Exploring an antibody interface on a Bacteroidales acyltransferase

The antibody covers a patch of this Bacteroidales acyltransferase where strands near the C-terminus meet several loops. The strands mix hydrophobic and charged side chains, while the loops offer small residues and exposed backbone.

Target sequence: MEASILQVWGGVNIIDYKNTFIGESVSFDTNYPFDIIIHKGVRLTAGCRIVTHFMEPNTGTYSRGKVIIKENAYLGMNTLVVKPVTIGKNSIVGAGSIVTKNIPDNEVWAGNPARFIRKRE

Starting antibody Fv: VH: EVQLQQSGPELVKPGASVKISCKASGYTITGYNMNWVKQSPEKSLEWIGEMNPERGEITYNQNFKAKATLTVDQSSSTAYMQLKSLTSEDSAVYYCARLYFDEDNDGYIALDVWGTGTTVTVSS VL: DIQMTQSPASLSASVGATVTITCRTSENINLFLAWYQQRQGKSPQLLVYAASILADGVPSRFSGSGSGTQYSLKINSLQSEDVARYYCQHALMLPYTFGGGTQLEIK

Structure prediction before any mutation:
Amino acid sequence: MEASILQVWGGVNIIDYKNTFIGESVSFDTNYPFDIIIHKGVRLTAGCRIVTHFMEPNTGTYSRGKVIIKENAYLGMNTLVVKPVTIGKNSIVGAGSIVTKNIPDNEVWAGNPARFIRKRE
Amino acid sequence: EVQLQQSGPELVKPGASVKISCKASGYTITGYNMNWVKQSPEKSLEWIGEMNPERGEITYNQNFKAKATLTVDQSSSTAYMQLKSLTSEDSAVYYCARLYFDEDNDGYIALDVWGTGTTVTVSS
Amino acid sequence: DIQMTQSPASLSASVGATVTITCRTSENINLFLAWYQQRQGKSPQLLVYAASILADGVPSRFSGSGSGTQYSLKINSLQSEDVARYYCQHALMLPYTFGGGTQLEIK
């Protein structure tokens, strides 16, 4: 059974709802939900949090940017996305990771901050 | 079989430099981050740094930033660590170790393959 | 840096006994804990990762457990080949840190 769409604040773009998984306690940023794009086959496991508005600490000004999660990407539980990033096709983000940079297709990233671990095979 | 073969023991004088090699076989070296670990004569283990061999990105333990330099030669599948300005406190066994990622169990990591070890003895 | 406090520092037990080594961490490491075995004159070898998952080829008499800041390695039916030094290590973030080690002997 596919997980239901988590549309807490409306406007999150889930391209193929029947082929995505959004676990319990996943949260999406309320400020710019249209900037979150989730492609088919994506799995956001329990507790993942996606932020789309970002304060610049030196100026105090806000910026916005897209968070794009491409086909079949897997985000381990309690992953936090804190920058505008693209998370590539078939990528894996390890549990508890803090994502601050784009993740290329077919790569495994983990840690705080998330870093390249290895290519998928 | 995955193996990390390290260069042989080094007996060196204070102030000198040494370059330790770690040759990977049985896997593609650019597919896994490489780590270096120091084991003191008192058997404590201390992490030195981690290198992405494909991209050359390096994170050093703060305690080793002035001591160690990590490099890789992809064509020979060999990682290197250079230690400089050696003192008696640098006498230790040094290991390379490969970082494993478990795709099937929420992406946990561990150092799954360790090198054969290189003993460095700094004469007093 | 996350501090790893491993106990006991040394341990002596008979063949067939059950022994437990503990590792306490200064902060929650969310199961990012590995155990390594180092036999005399050899390199460390991975025994357990993710606190409880046995590495390939490790005998089932080894088991890991724990969560948060408290973790244990258990050896059931101790064998003579288990004489070694054991280390815990966290892999949550860089820098990785190791416990001080436990020397296991047969009495």

All structures and binding effects here are computed, and only experiments could confirm them. HC and LC mark the antibody's heavy and light chains, each numbered sequentially, and residues without either prefix belong to the target. Each round is compared with the parent sequence, the highest-ranked design up to that point.

What happens with HC Glu103Lys? It ranks worse, and the parent sequence stays. The glutamate in CDR-H3 rests against Ile92 and forms salt bridges with Arg118 and Arg120. Lysine would bring positive charge to those arginines, so repulsion is a likely cause, although the variant cannot be placed reliably on the target.

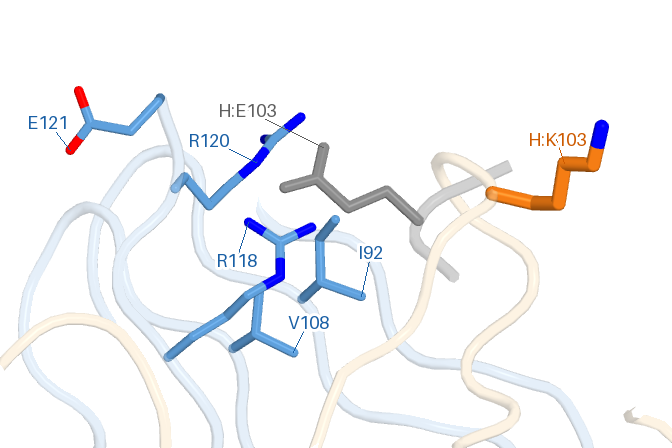
HC Glu103Lys is overlaid near Ile92, Arg118 and Arg120, with the old side chain gray, the new one orange and target residues blue. The close-ups each come from a single predicted structure, whose polar contacts are dashed; the description keeps to bonds found in a majority of the models.

How does LC Met93Lys fare? It ranks better and becomes the parent sequence. Methionine in CDR-L3 only grazes Asn112, and lysine grazes both Asn112 and Arg115. Elsewhere, HC Tyr32 gains a hydrogen bond to Glu121 and HC Tyr108 settles against Ala95, while HC Glu50 loses its salt bridge with Arg115. Lysine's own contacts do not explain the gain.

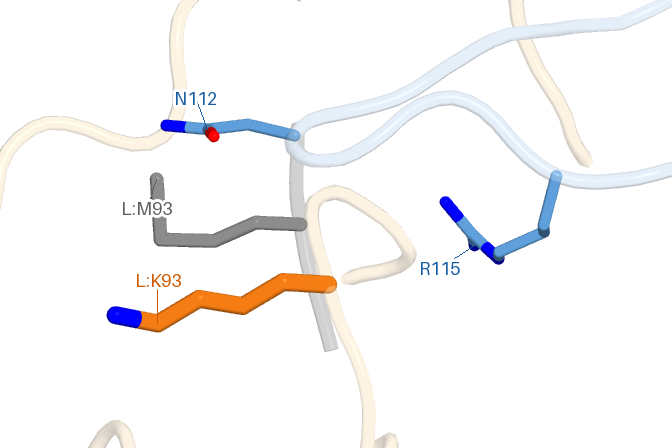
LC Met93Lys is shown with Asn112 and Arg115.

What comes of HC Glu54Asp + HC Asp106Tyr + LC Leu92Ala? The combination ranks far worse and is dropped. In the parent, HC Glu54 pairs with Lys119, HC Asp106 brushes Tyr74 and Ala95, and LC Leu92 lies against Asn112, its backbone bonding to Asn112 and Arg115. The variant has no dependable modelled arrangement, and no single change can be blamed.

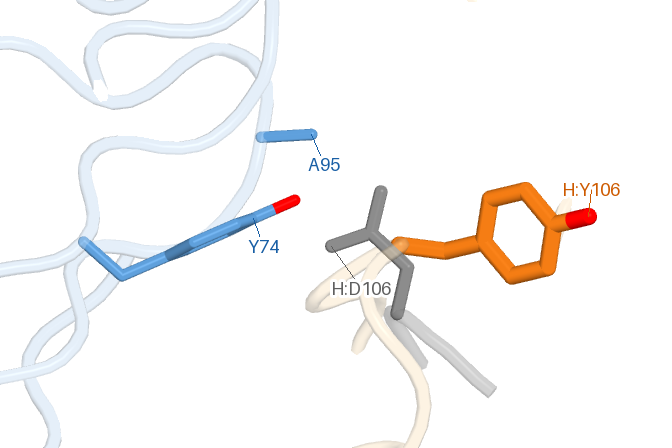
HC Asp106Tyr appears beside Tyr74 and Ala95.

What about HC Thr28Asp + HC Glu54Asp + HC Tyr108Phe? This set underperforms in silico and is not kept. Neither residue at HC 28 holds a steady contact, and both rings at HC 108 meet Ala95. At HC 54 in CDR-H2, the salt bridge with Lys119 fades to a faint touch, plausibly because aspartate is shorter. That may contribute, as may HC Tyr32 losing Arg118 and Glu121.

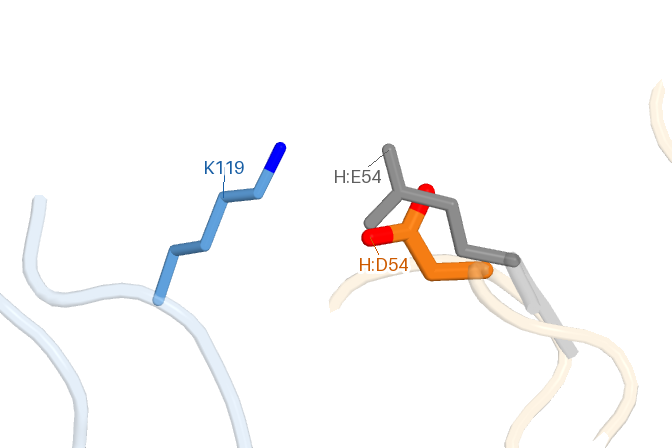
HC Glu54Asp is drawn with Lys119.

Where does HC Tyr108Phe + LC Asn30Leu + LC Phe32Asn land? It outperforms the parent in silico, and all three changes carry forward. HC Phe108 keeps Ala95 and adds Met77, whose nonpolar side chain suits an aromatic ring. In CDR-L1, LC Leu30 reaches Asn78 where asparagine had no steady partner, and LC 32 trades contact with Gly111 for light touches on Ala95 and Gly96. The HC Glu50 bridge with Arg115 also returns. Broader coverage of the loops may help, but the credit cannot be divided.

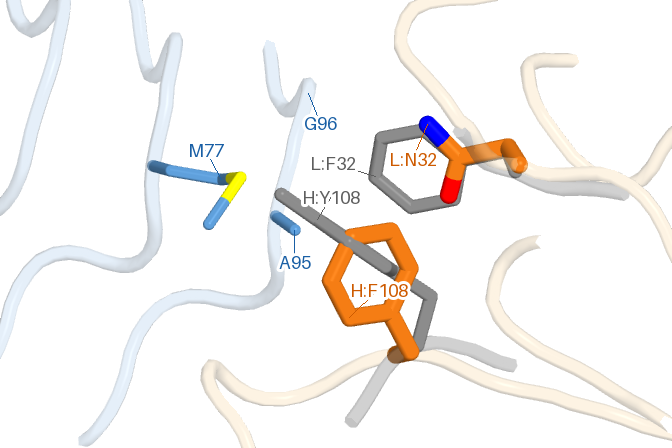
LC Phe32Asn and HC Tyr108Phe are shown around Met77, Ala95 and Gly96.

What does LC Asn32Tyr do? It ranks far worse, so asparagine stays. Tyrosine turns a light touch into close contact with Ala95 and a hydrogen bond to its backbone. Meanwhile, HC Asn52 loses its bond to the Ile117 backbone, and HC Glu54 and HC Arg55 leave Phe116, though HC Asn33 picks it up. The local gain may come at the cost of shifting the whole antibody. Ring size alone is a doubtful explanation, since earlier parents carry phenylalanine here.

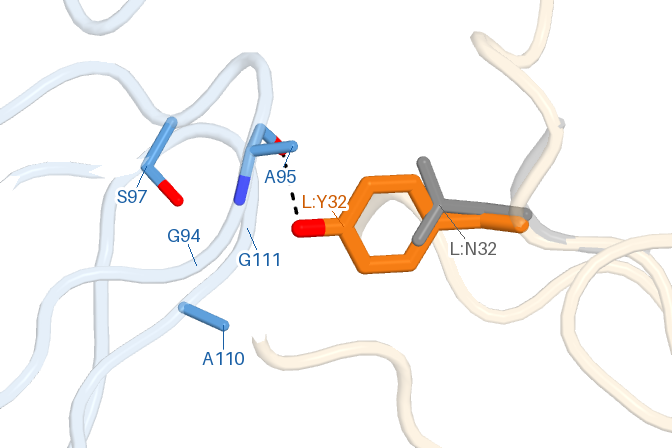
LC Asn32Tyr is drawn among Gly94, Ala95, Ser97, Ala110 and Gly111.

How does HC Glu50Leu + HC Phe108Arg + LC Leu92Lys compare? It falls far below the parent in silico and is discarded. The changes remove the acid paired with Arg115 and put positive charges where nonpolar side chains meet Met77, Ala95 and Gly96. Either could hurt, but the variant's position is too uncertain to tell.

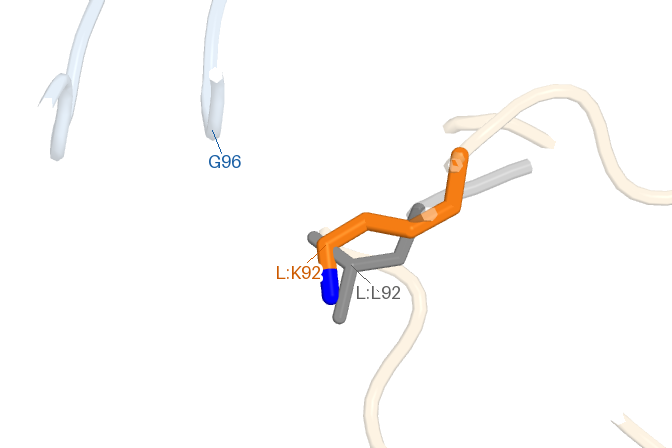
LC Leu92Lys is shown next to Gly96.

What follows from HC Leu99Phe + HC Phe101Trp + HC Phe108Glu? The design ranks far worse, leaving the parent in place. HC Phe99 sits more firmly against Ile117 than leucine does. However, HC Trp101 keeps Ile92 and Val108 while losing Gly94 and Ala110, and HC Glu108 gives up Met77 and Ala95. This largely nonpolar surface probably fits the two original phenylalanines better than a larger ring and an acid.

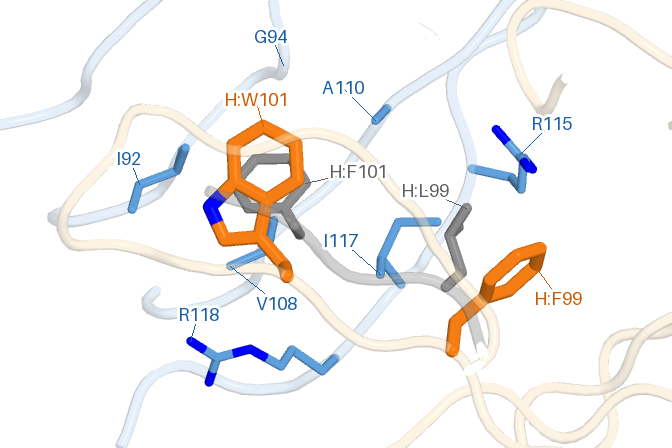
HC Phe101Trp and HC Leu99Phe appear with Ile92, Gly94, Val108, Ala110 and Ile117.

How about HC Glu50Tyr + HC Leu99Arg + HC Asp106Phe? This combination ranks far worse and is set aside, with no trustworthy placement. In the current parent, HC Asp106 hydrogen-bonds to Thr45, Tyr74 and the Met77 backbone, which a phenylalanine side chain cannot do. The Arg115 salt bridge also loses its acid, and an arginine replaces the leucine near Arg115. Any of these could contribute.

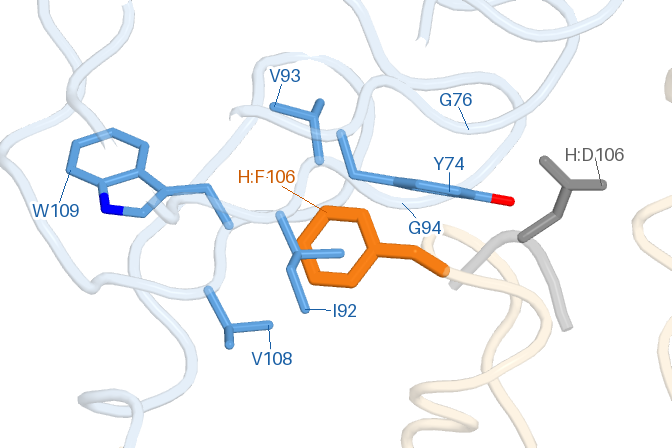
HC Asp106Phe is overlaid near Tyr74, Gly76, Ile92 and Gly94.

What is the effect of HC Arg55Lys? It ranks about the same, and the parent keeps arginine. Both side chains lie against Phe116, but only arginine forms a salt bridge with Glu107. That bridge appears to add little to predicted binding, perhaps because water competes for the charges.

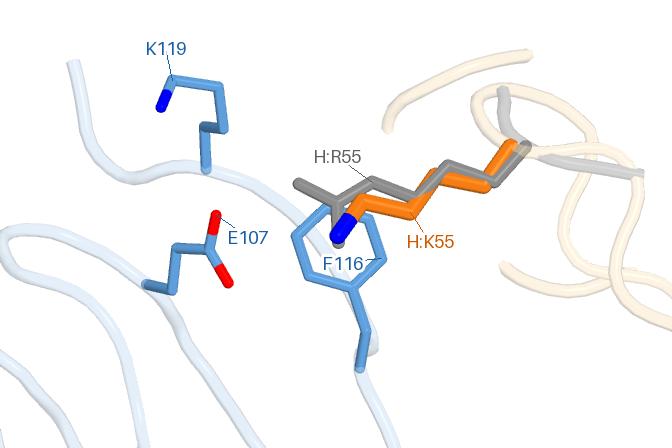
HC Arg55Lys is shown with Glu107, Phe116 and Lys119.

Where does HC Tyr32His + HC Glu54Tyr + HC Ile109Leu stand? It ranks better, and the parent sequence takes all three changes. HC Tyr54 keeps Phe116 and replaces the Lys119 salt bridge with packing, as a ring can lie along lysine's hydrocarbon stem. HC Leu109 firms up a marginal contact with Ala110, while HC His32 lets go of a faint one with Arg118. Closer packing may explain the gain, though no change is tested alone.

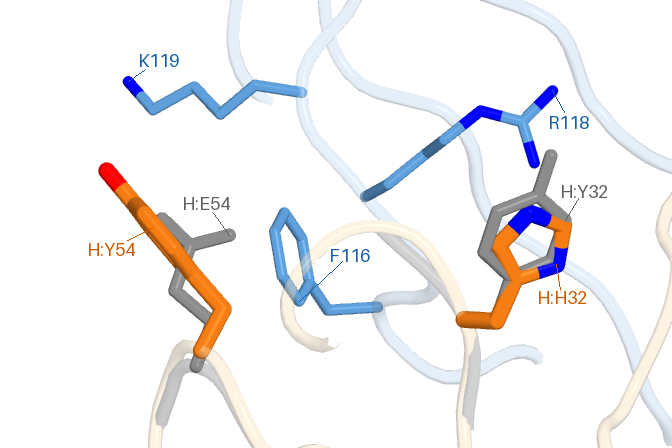
HC Glu54Tyr and HC Tyr32His are drawn with Phe116, Arg118 and Lys119.

What happens with HC Asn52Ile + HC Gly107Tyr + LC Leu94Thr? It underperforms by a wide margin in silico and is not adopted. HC Ile52 meets Arg115 in place of asparagine's contacts with Phe116 and the Ile117 backbone, and LC Thr94 leaves Arg115 to graze Asn112. HC Tyr107 loses glycine's backbone bond to Ala95 and reaches Tyr74 and Ile92, while HC Phe101 loses Ile92, Gly94 and Ala110. The added ring may be crowding that phenylalanine out.

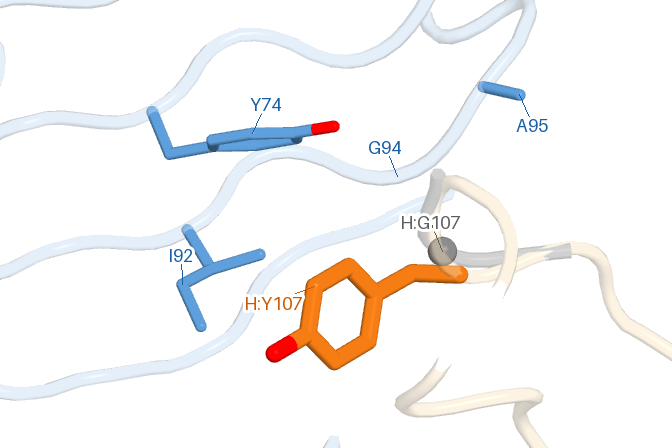
HC Gly107Tyr is shown among Tyr74, Ile92, Gly94 and Ala95.

How does HC Arg55Tyr + HC Leu99Gln + HC Phe101Pro fare? It ranks far worse, and the parent stands. HC Tyr55 keeps Phe116 and hydrogen-bonds to Glu107, and HC Gln99 is as peripheral as leucine. HC Pro101 touches only Ile117, abandoning Ile92, Gly94, Val108, Ala110 and Arg118, and HC Asp106 loses its bonds to Thr45 and Met77. Proline, small and restrictive to the backbone, is the likeliest cause, though it is not isolated.

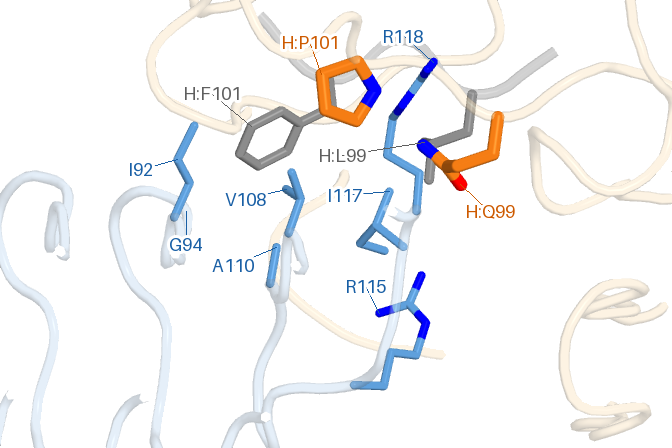
HC Phe101Pro and HC Leu99Gln appear with Ile92, Val108, Ala110, Ile117 and Arg118.

What comes of HC Asp106Trp + LC Leu30Phe + LC Tyr96Asn? The set ranks worse and is left behind. HC Trp106 retains the backbone bond to Ala95 and leans on Thr45 and Met77, but lacks aspartate's other hydrogen bonds. LC Phe30 still meets Asn78, whereas LC Asn96 loses tyrosine's bond to Arg115. The lost polar contacts probably outweigh new bonds from LC Asn32 to Ala95 and LC Leu92 to Asn112.

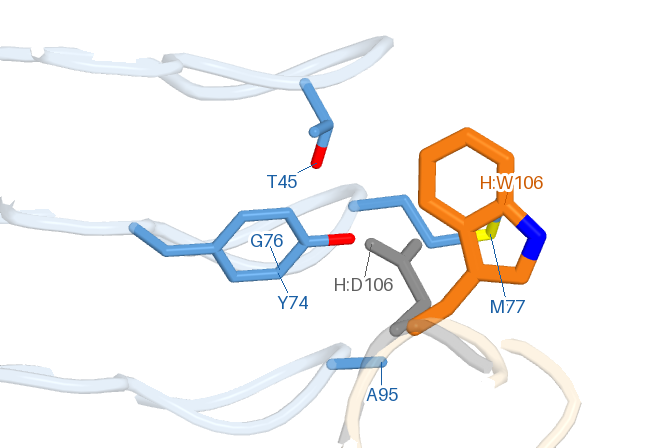
HC Asp106Trp is drawn with Thr45, Tyr74, Gly76, Met77 and Ala95.

The best design overall carries HC Tyr32His + HC Glu54Tyr + HC Tyr108Phe + HC Ile109Leu + LC Asn30Leu + LC Phe32Asn + LC Met93Lys. It ranks far better than the start, with a confidently predicted interface.

Final sequence: VH: EVQLQQSGPELVKPGASVKISCKASGYTITGHNMNWVKQSPEKSLEWIGEMNPYRGEITYNQNFKAKATLTVDQSSSTAYMQLKSLTSEDSAVYYCARLYFDEDNDGFLALDVWGTGTTVTVSS VL: DIQMTQSPASLSASVGATVTITCRTSENILLNLAWYQQRQGKSPQLLVYAASILADGVPSRFSGSGSGTQYSLKINSLQSEDVARYYCQHALKLPYTFGGGTQLEIK

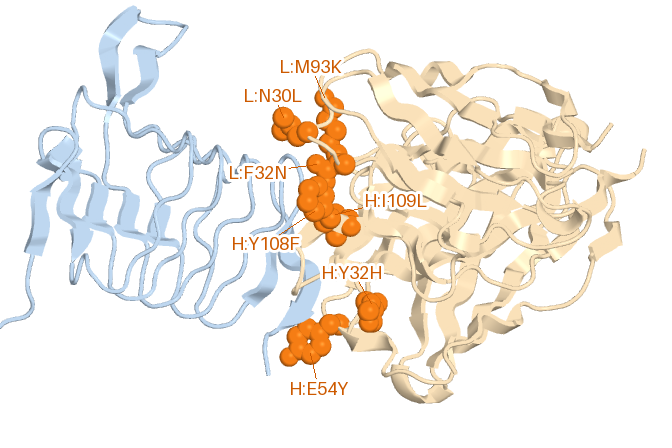
The whole final complex shows the target in pale blue, the antibody in pale orange and the changed side chains as orange spheres.

What does this target want from a binder? The predictions favor an interface centered on CDR-H3: phenylalanine at HC 101 over Ile92, Gly94, Val108 and Ala110, an acid at HC 103 facing Arg118 and Arg120, aspartate at HC 106 bonding to Thr45, Tyr74 and Met77, and glycine at HC 107 beside Ala95. Nonpolar side chains at HC 108, HC 109 and LC 30 extend the packing.

Around that core, they favor HC Glu50 and LC Tyr96 holding Arg115, HC Asn52 bonding to the Ile117 backbone, and tyrosine at HC 54 against Phe116 and Lys119. Lysine is preferred to methionine at LC 93, and HC 55 accepts either arginine or lysine.

The clearest things to avoid are lysine at HC 103 and tyrosine at LC 32. On weaker evidence from combined changes, the predictions also disfavor replacing HC Phe101, putting rings at HC 106 or HC 107, charging HC 108, and removing the acid at HC 50.